Side-chain changes in an antibody Fv against an RNA-binding S4 domain-containing protein

Target, an RNA-binding S4 domain-containing protein from an Acholeplasmataceae bacterium: MKTTINIDTAYIKLGQFLKYARITDDGAAAKRFLAENPVLVDGVPESRRGRKLYPGMEITVADGVYVIGKS

Starting Fv, numbered sequentially along each chain: VH: QVQLQESGAELMKPGASVKLSCKTSGYNFTLYLMEWLKQRPGHGLEWVGEIRPRNGETKYNEKFKGRATFTADTSSNMAYMQLSSLTTEDSAIYYCARVINALLRGILYWGQGTSVTVSS VL: DIVMTQSPSSLSVSAGEKVTLSCKSSQSLINPKYPNFYVAWYQQKPGQAPKLLIYGNSYRYSGVPDRFTGSGSGTDFTLTISSVQAEDLAVYYCQNIYSDPWTFGAGTKLELK

Predicted complex (target, then binder):
Amino acid sequence: MKTTINIDTAYIKLGQFLKYARITDDGAAAKRFLAENPVLVDGVPESRRGRKLYPGMEITVADGVYVIGKS
Amino acid sequence: QVQLQESGAELMKPGASVKLSCKTSGYNFTLYLMEWLKQRPGHGLEWVGEIRPRNGETKYNEKFKGRATFTADTSSNMAYMQLSSLTTEDSAIYYCARVINALLRGILYWGQGTSVTVSS
Amino acid sequence: DIVMTQSPSSLSVSAGEKVTLSCKSSQSLINPKYPNFYVAWYQQKPGQAPKLLIYGNSYRYSGVPDRFTGSGSGTDFTLTISSVQAEDLAVYYCQNIYSDPWTFGAGTKLELK
Repeated sequence: MKTTINIDTAYIKLGQFLKYARITDDGAAAKRFLAENPVLVDGVPESRRGRKLYPGMEITVADGVYVIGKS
Repeated sequence: QVQLQESGAELMKPGASVKLSCKTSGYNFTLYLMEWLKQRPGHGLEWVGEIRPRNGETKYNEKFKGRATFTADTSSNMAYMQLSSLTTEDSAIYYCARVINALLRGILYWGQGTSVTVSS
Repeated sequence: DIVMTQSPSSLSVSAGEKVTLSCKSSQSLINPKYPNFYVAWYQQKPGQAPKLLIYGNSYRYSGVPDRFTGSGSGTDFTLTISSVQAEDLAVYYCQNIYSDPWTFGAGTKLELK
């Protein structure tokens, strides 16, 4: 299941993305989530909530794949 | 804090149907695929199939297609597996389980298992 | 269906020994877009559900001791325990996560002498 998430900034950090995509309830929860739940950024496991996500990147988390788009 | 609580042991006769439940807590049930697995002594583990609780979409291992039916109730965070036309080969422990994500699919959280015994 | 063949079926070792568990797939598990992450490894102790050790061929799940190492690609995958401890007595399963059905090996039972 593939979903595009459009951003109006140059990038979005992984922690903020998780909140925006409703994977986590808030930014503080993102650190705990990433410690327990591997995510993929362009097919590579990522655990840092500060990882910058640019348009064109793919994030695999939960039941789907998310693509960062530009508005 | 993630918990998958499965229903109790079942004693069944050949030809009957059984419905197993899996109550989830500690995570957002609608966001993750739910897997069902079968484990028989001497046969290891088999994937029965999965459901996407978000929309009810299902996939079944061909070995169980037509006999296994998955449902999910997102209002109660419950997943169900019904298995019909039981034979002694269906005697096993059945797990509900949650994978890491849709791509990695390593099984991260497991229920405690439900024992199903089919005997005449 | 992809067949995952585990060997040996059982293994008896002394505490502190290094063990290597083998898992071979019936076809190559390689995808150019998502290379090298199509095998998972589980530990199952008596009376318990399996527990994830390794995902994506070689990534250790959080909290798994560093004595557990997954490696391999293509058709040949291994789980190595560098110094076996008493709590490592279990059955170990590998799993194909390359394509459905998501098949498992038959398991390797690890025992202490």

All structures and all differences in binding were predicted, not measured.

1. VH R52T: predicted binding deteriorated versus the parent, here the starting Fv. In CDR-H2, the arginine had formed a salt bridge with target D63, hydrogen-bonded to its backbone and packed against target M1 and D63. The much shorter threonine only grazed D63. The loss probably reflected removal of a long, positive side chain from an acidic target loop, and R52 was kept.

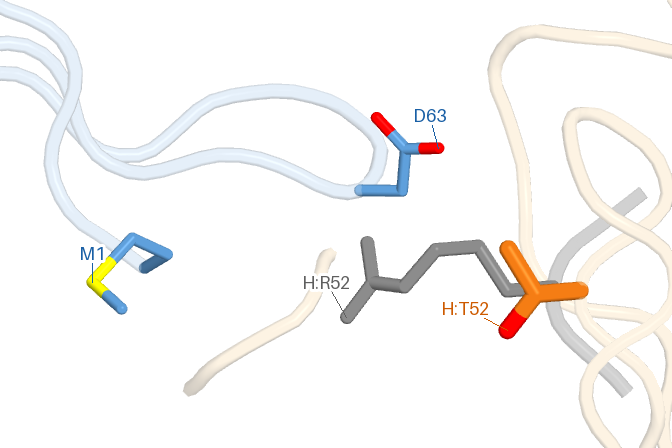
VH R52T beside target M1 and D63, with the old side chain in gray, the new one in orange and target residues in blue. The close-ups each come from a single predicted structure, whose polar contacts are dashed; the text counts only contacts that most of the models share.

2. Here VH I107P raised predicted binding, and the candidate became the parent. Neither residue at this CDR-H3 position made a stable contact with the target. Elsewhere, VH A102 gained packing with target G64 and VL Y61 with target P38, while VH R52 lost its packing with target D63. The benefit was presumably indirect, perhaps a shift in how the loop sat.

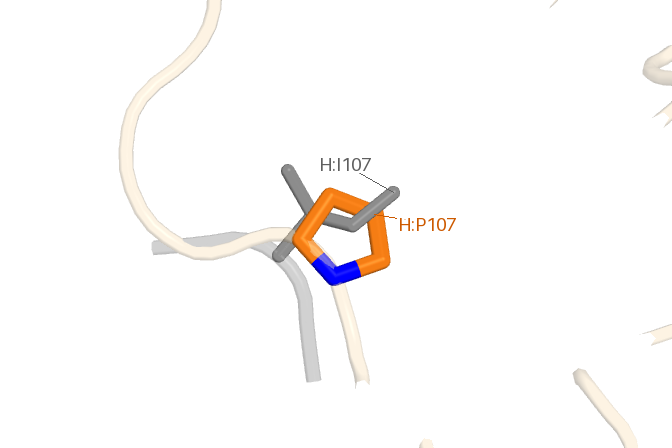
VH I107P, with no target residue near enough to be drawn.

3. The outcome of VL N36Y was no real change in predicted binding. The CDR-L1 asparagine had no lasting target contact, whereas the tyrosine lay against target G43, and VL Y34 newly reached target D42. Extra contact with this loop apparently added little, and the change was dropped.

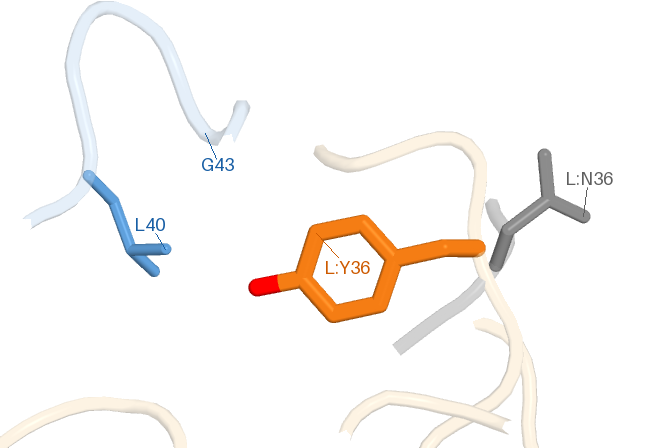
VL N36Y with target L40 and G43.

4. VH L108K + VL Y55L: modelled binding fell below that of the parent, which was retained. The framework tyrosine had packed against target P38 and P45, and the CDR-H3 leucine had brushed target E36 and N37. Neither replacement held a contact. Hydrogen bonds from VH R98 to target N37 and from VH N101 to the target P38 backbone also disappeared, although VH Y32 gained one to N37. Aromatic rings pack well against proline, so losing the tyrosine was a plausible cause, but the two changes were not separated.

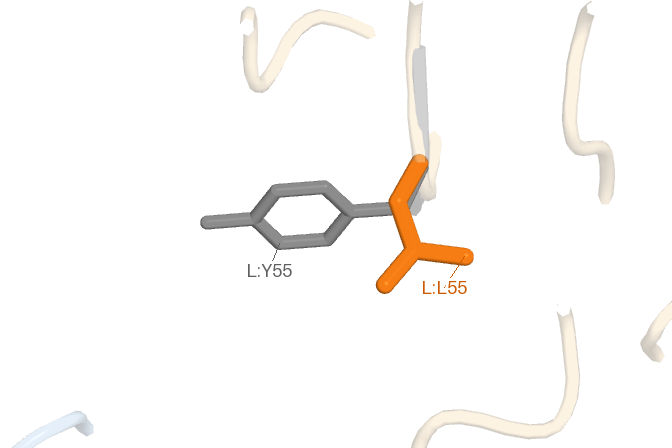
VL Y55L, with the earlier binder overlaid on the new pose and no target residue near enough to be drawn.

5. Here VH N101H + VL F37Y lowered predicted binding and was discarded. In CDR-H3, the histidine kept the asparagine's packing against target T60, V61 and A62 and added target P38 and L40, but lost the hydrogen bond to the P38 backbone. In CDR-L1, the tyrosine kept the phenylalanine's contact with target G43 and hydrogen-bonded to its backbone. These added contacts did not explain the decline; either larger side chain may have fitted less comfortably.

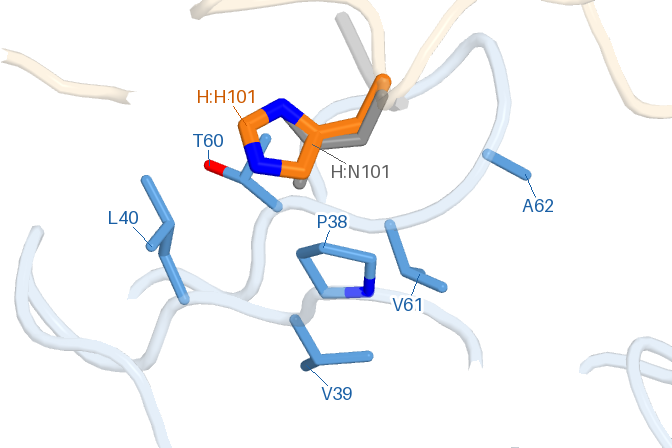
VH N101H among target P38, L40, T60, V61 and A62.

6. The outcome of VH N101A was essentially unchanged predicted binding. Alanine gave up the hydrogen bond to the target P38 backbone and only skimmed target P38, T60 and A62, while VH L103 lost contact with target L40. The asparagine's bond thus appeared dispensable, making its loss an unlikely sole cause of the previous result. The parent kept N101.

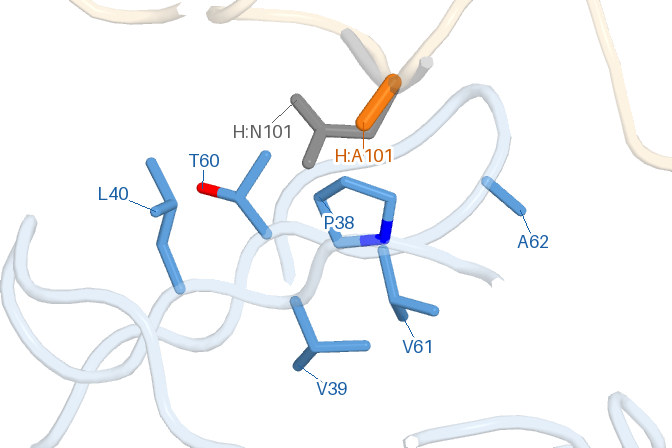
VH N101A among target P38, T60, V61 and A62.

7. VL Y34R: computed binding weakened relative to the parent. The CDR-L1 tyrosine had rested on target G43 and hydrogen-bonded to target E58. Arginine made no steady contact, despite the nearby acidic residues, and packing from VH A102 to target G64 and from VL Y61 to target P38 was lost. Complementary charge apparently could not replace a ring bearing a well-placed hydroxyl, and Y34 was kept.

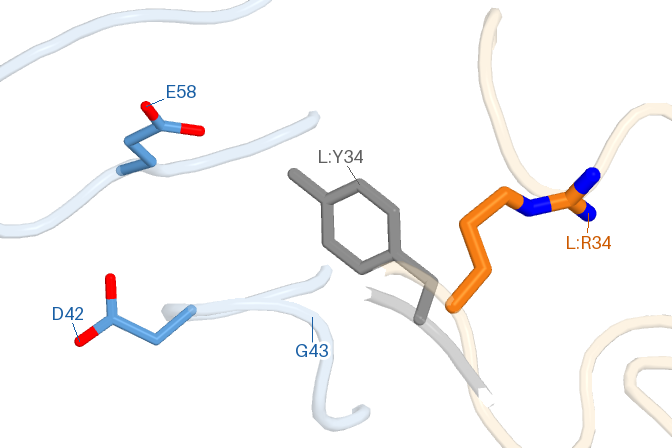
VL Y34R near target D42, G43 and E58.

8. Here VH Y32F improved predicted binding and was carried forward. Both rings at this CDR-H1 position packed against target F33, in a helix, and target A62. Removing the hydroxyl may have suited these nonpolar neighbors, but the unchanged contacts offered no clear explanation.

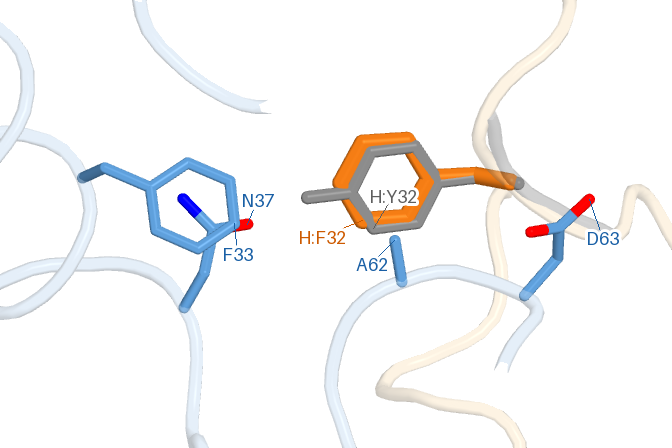
VH Y32F with target F33, N37, A62 and D63.

9. The outcome of VH V99F + VL F37L was a predicted gain in binding, and both changes entered the parent. In CDR-H3, valine had made no stable target contact, whereas phenylalanine reached target A62 and D63. In CDR-L1, leucine gave up the ring's packing against target L40 and G43 and only grazed the latter. VL Y34 gained contact with target D42, while VH L33 lost its packing with target D63 and VL Y55 with target P45. Better coverage of the A62–D63 loop was a plausible cause, although neither change was tested alone.

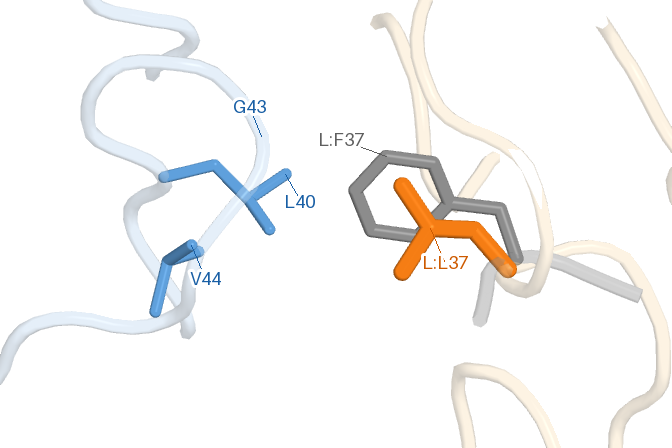
VL F37L near target L40, G43 and V44.

10. VH L103M + VL Y61E: predicted binding deteriorated sharply, and the parent stood. The CDR-H3 leucine had packed against target L40 and T60. The CDR-L2 tyrosine had packed against target E36 and P38 and hydrogen-bonded to the E36 backbone. The candidate could not be placed reliably on the target, so its contacts were unknown. Glutamate may have been repelled by E36, or the flexible methionine may have fitted less well than leucine.

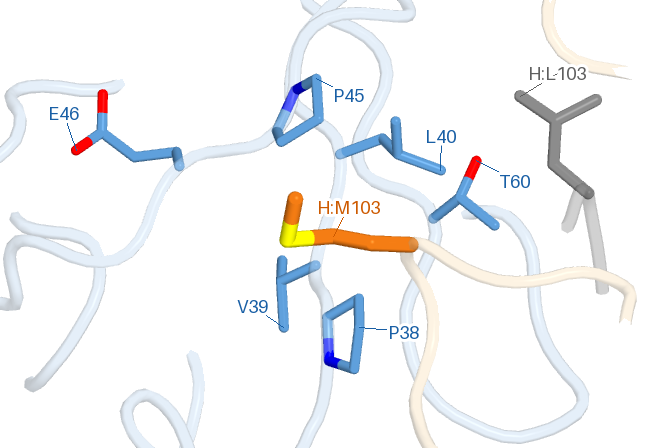
VH L103M, overlaid on the parent's pose, with target P38, L40, P45 and T60.

11. Here VH F32Y left predicted binding about level, and F32 was retained. The restored tyrosine touched target A62 but no longer target F33. VH R52 lost its hydrogen bond to the target D63 backbone, and VL Y55 regained target P45. Since this reversal of candidate 8 carried no clear cost, the advantage of phenylalanine seemed modest or dependent on the surrounding residues.

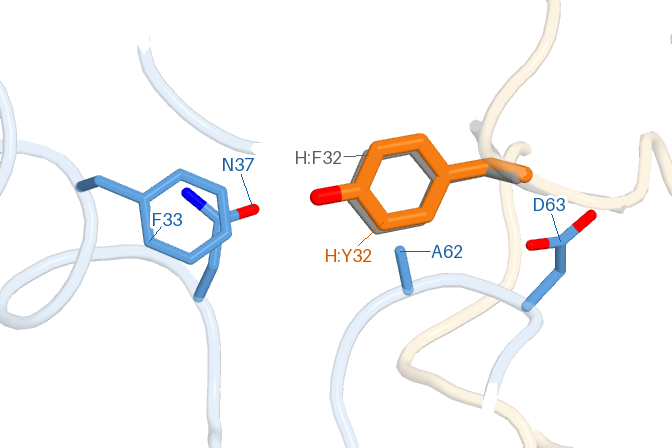
VH F32Y with target F33, N37, A62 and D63.

12. The outcome of VL K33R was no appreciable shift in modelled binding, and K33 stayed. Both CDR-L1 side chains formed a salt bridge with target E58 while lying near the like charge of target K2. Arginine preserved both the attraction and the repulsion, which probably explained the tie.

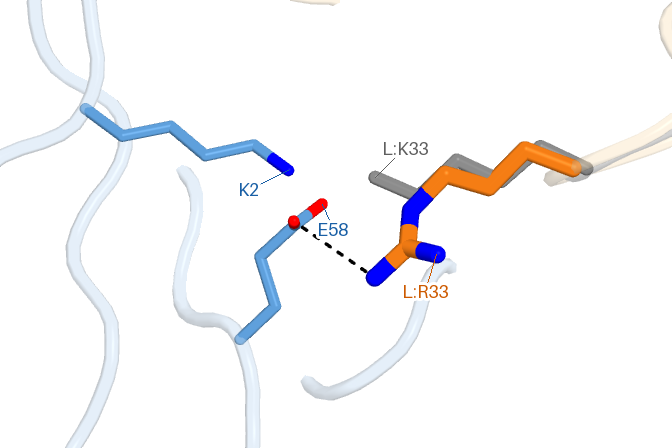
VL K33R near target K2 and E58.

13. VH L33R: predicted binding held steady versus the parent. The CDR-H1 leucine had made only marginal contact with target D63, whereas arginine packed against it and formed a salt bridge. However, VH R54 lost its own salt bridge to D63, and VH R52 its hydrogen bond to that residue's backbone. The new arginine seemed to displace existing partners rather than add to them, and it was not adopted.

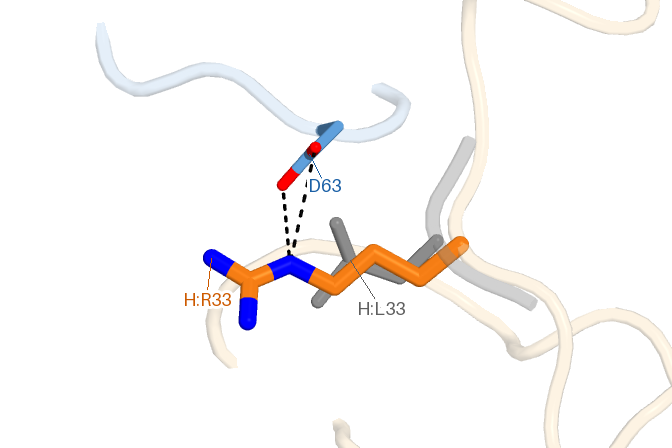
VH L33R beside target D63.

14. Here VH R52K + VH L108T reduced predicted binding and was set aside. Lysine touched target D63 but reproduced neither the arginine's salt bridge nor its backbone hydrogen bond. Threonine lost the leucine's light contacts with target E36, N37 and P38. Together with candidate 1, this suggested that D63 favored the reach and geometry of arginine at VH 52, although L108T may have contributed.

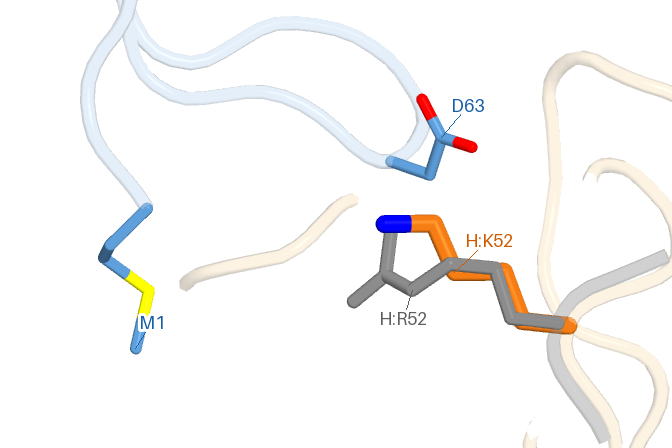
VH R52K beside target M1 and D63.

15. The outcome of VH L104K + VH Y109F was a large loss of predicted binding, and both CDR-H3 changes were dropped. Lysine still packed against target L40, as leucine had. The tyrosine had only brushed target E36 and N37, and phenylalanine brushed N37 alone. VH N101 also lost contact with target A62. These small differences did not account for so large a decline. Placing a charge against the hydrophobic L40 was a likely cost, but it was not isolated.

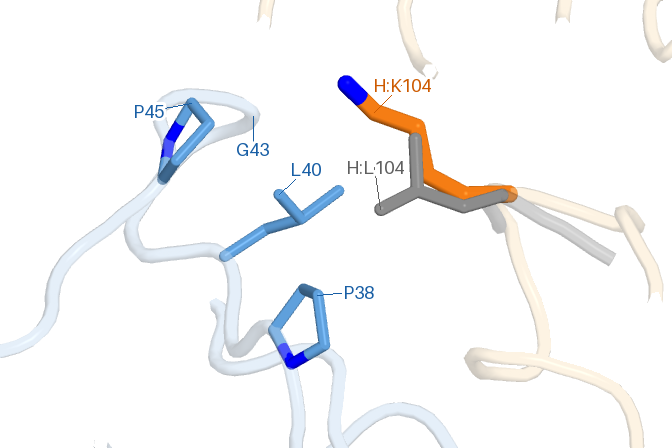
VH L104K with target P38, L40, G43 and P45.

16. VL Y34D + VL Y59W: computed binding declined, leaving the parent in place. Aspartate lost the tyrosine's packing against target D42 and G43 and its hydrogen bond to target E58, and the neighboring VL K33 lost its salt bridge to E58. In CDR-L2, tryptophan packed against target P45 as tyrosine had. A short acidic residue facing an acidic patch was the likelier cause, consistent with the cost of replacing Y34 in candidate 7.

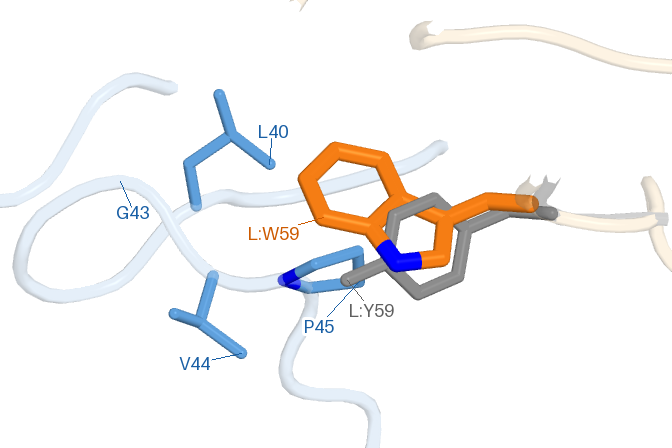
VL Y59W with target L40, G43, V44 and P45.

17. Here VH P107F kept predicted binding steady, and proline was retained. Neither residue made a lasting target contact. Because such different side chains performed alike, the gain in candidate 2 may have owed more to removing isoleucine than to the rigidity of proline.

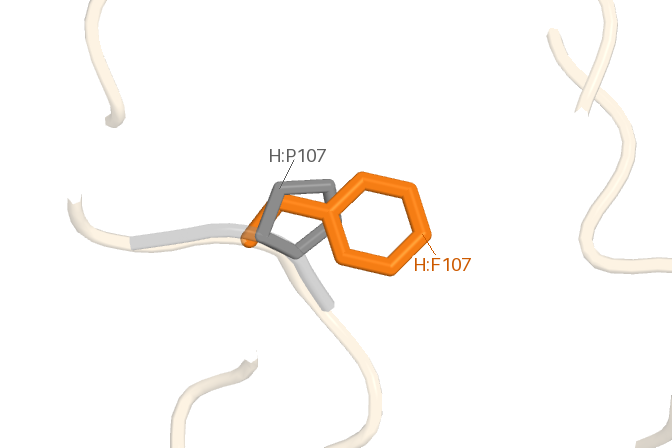
VH P107F, with no target residue near enough to be drawn.

18. The outcome of VH A102V was no real change in predicted binding, so A102 remained. Both CDR-H3 residues made a backbone-to-backbone hydrogen bond with target A62 and packed against target D63 and G64. That bond required no particular side chain, and the extra bulk of valine appeared tolerated without benefit.

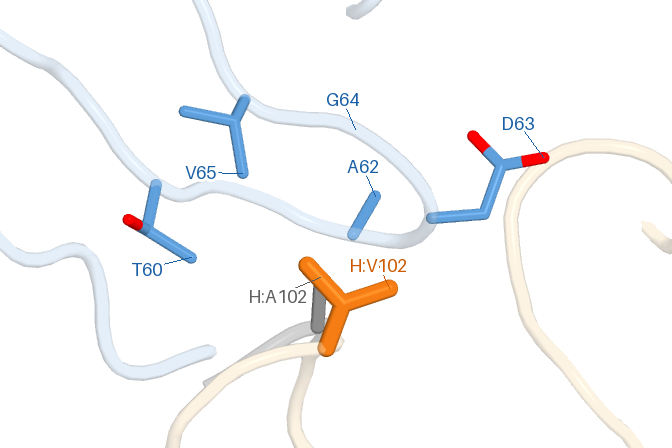
VH A102V with target T60, A62, D63, G64 and V65.

The best design overall was candidate 9, which carried VH Y32F + VH V99F + VH I107P + VL F37L. It had a confidently modelled interface and was predicted to bind far better than the starting Fv.

Final Fv: VH: QVQLQESGAELMKPGASVKLSCKTSGYNFTLFLMEWLKQRPGHGLEWVGEIRPRNGETKYNEKFKGRATFTADTSSNMAYMQLSSLTTEDSAIYYCARFINALLRGPLYWGQGTSVTVSS VL: DIVMTQSPSSLSVSAGEKVTLSCKSSQSLINPKYPNLYVAWYQQKPGQAPKLLIYGNSYRYSGVPDRFTGSGSGTDFTLTISSVQAEDLAVYYCQNIYSDPWTFGAGTKLELK

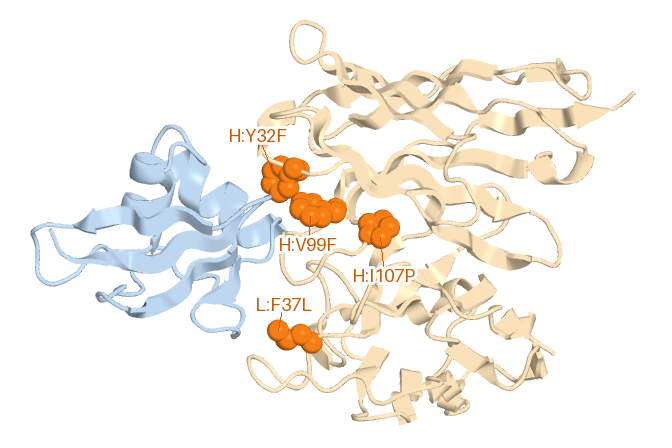
The final complex, with the target in pale blue, the binder in pale orange and the side chains that differ from the start as orange spheres.

The predictions favored a binder that closely engaged the target's A62–D63 loop. Arginine at VH 52 paired with D63, joined by VH R54, while VH L31 and A102 bonded to the loop's backbone. Aromatic rings at VH 32 and 99 packed against it, although the benefit of F99 was seen only together with VL F37L. Around target L40, the favored design kept leucines at VH 103 and 104. On the light chain, it kept tyrosine at VL 34 for target D42, G43 and E58, a basic residue at VL 33 for E58, and tyrosines at VL 55, 59 and 61 for target P38, P45 and E36. Of these light-chain tyrosines, only Y34 was tested alone.

The predictions argued against replacing VH R52 or VL Y34. Less certainly, because the changes came in pairs, they disfavored a charge against target L40, an acid beside target E36 and loss of the ring at VL 55. Alanine at VH 101, valine at VH 102 and phenylalanine at VH 107 were tolerated, but neither these nor another arginine at target D63 nor extra contact with target G43 improved predicted binding.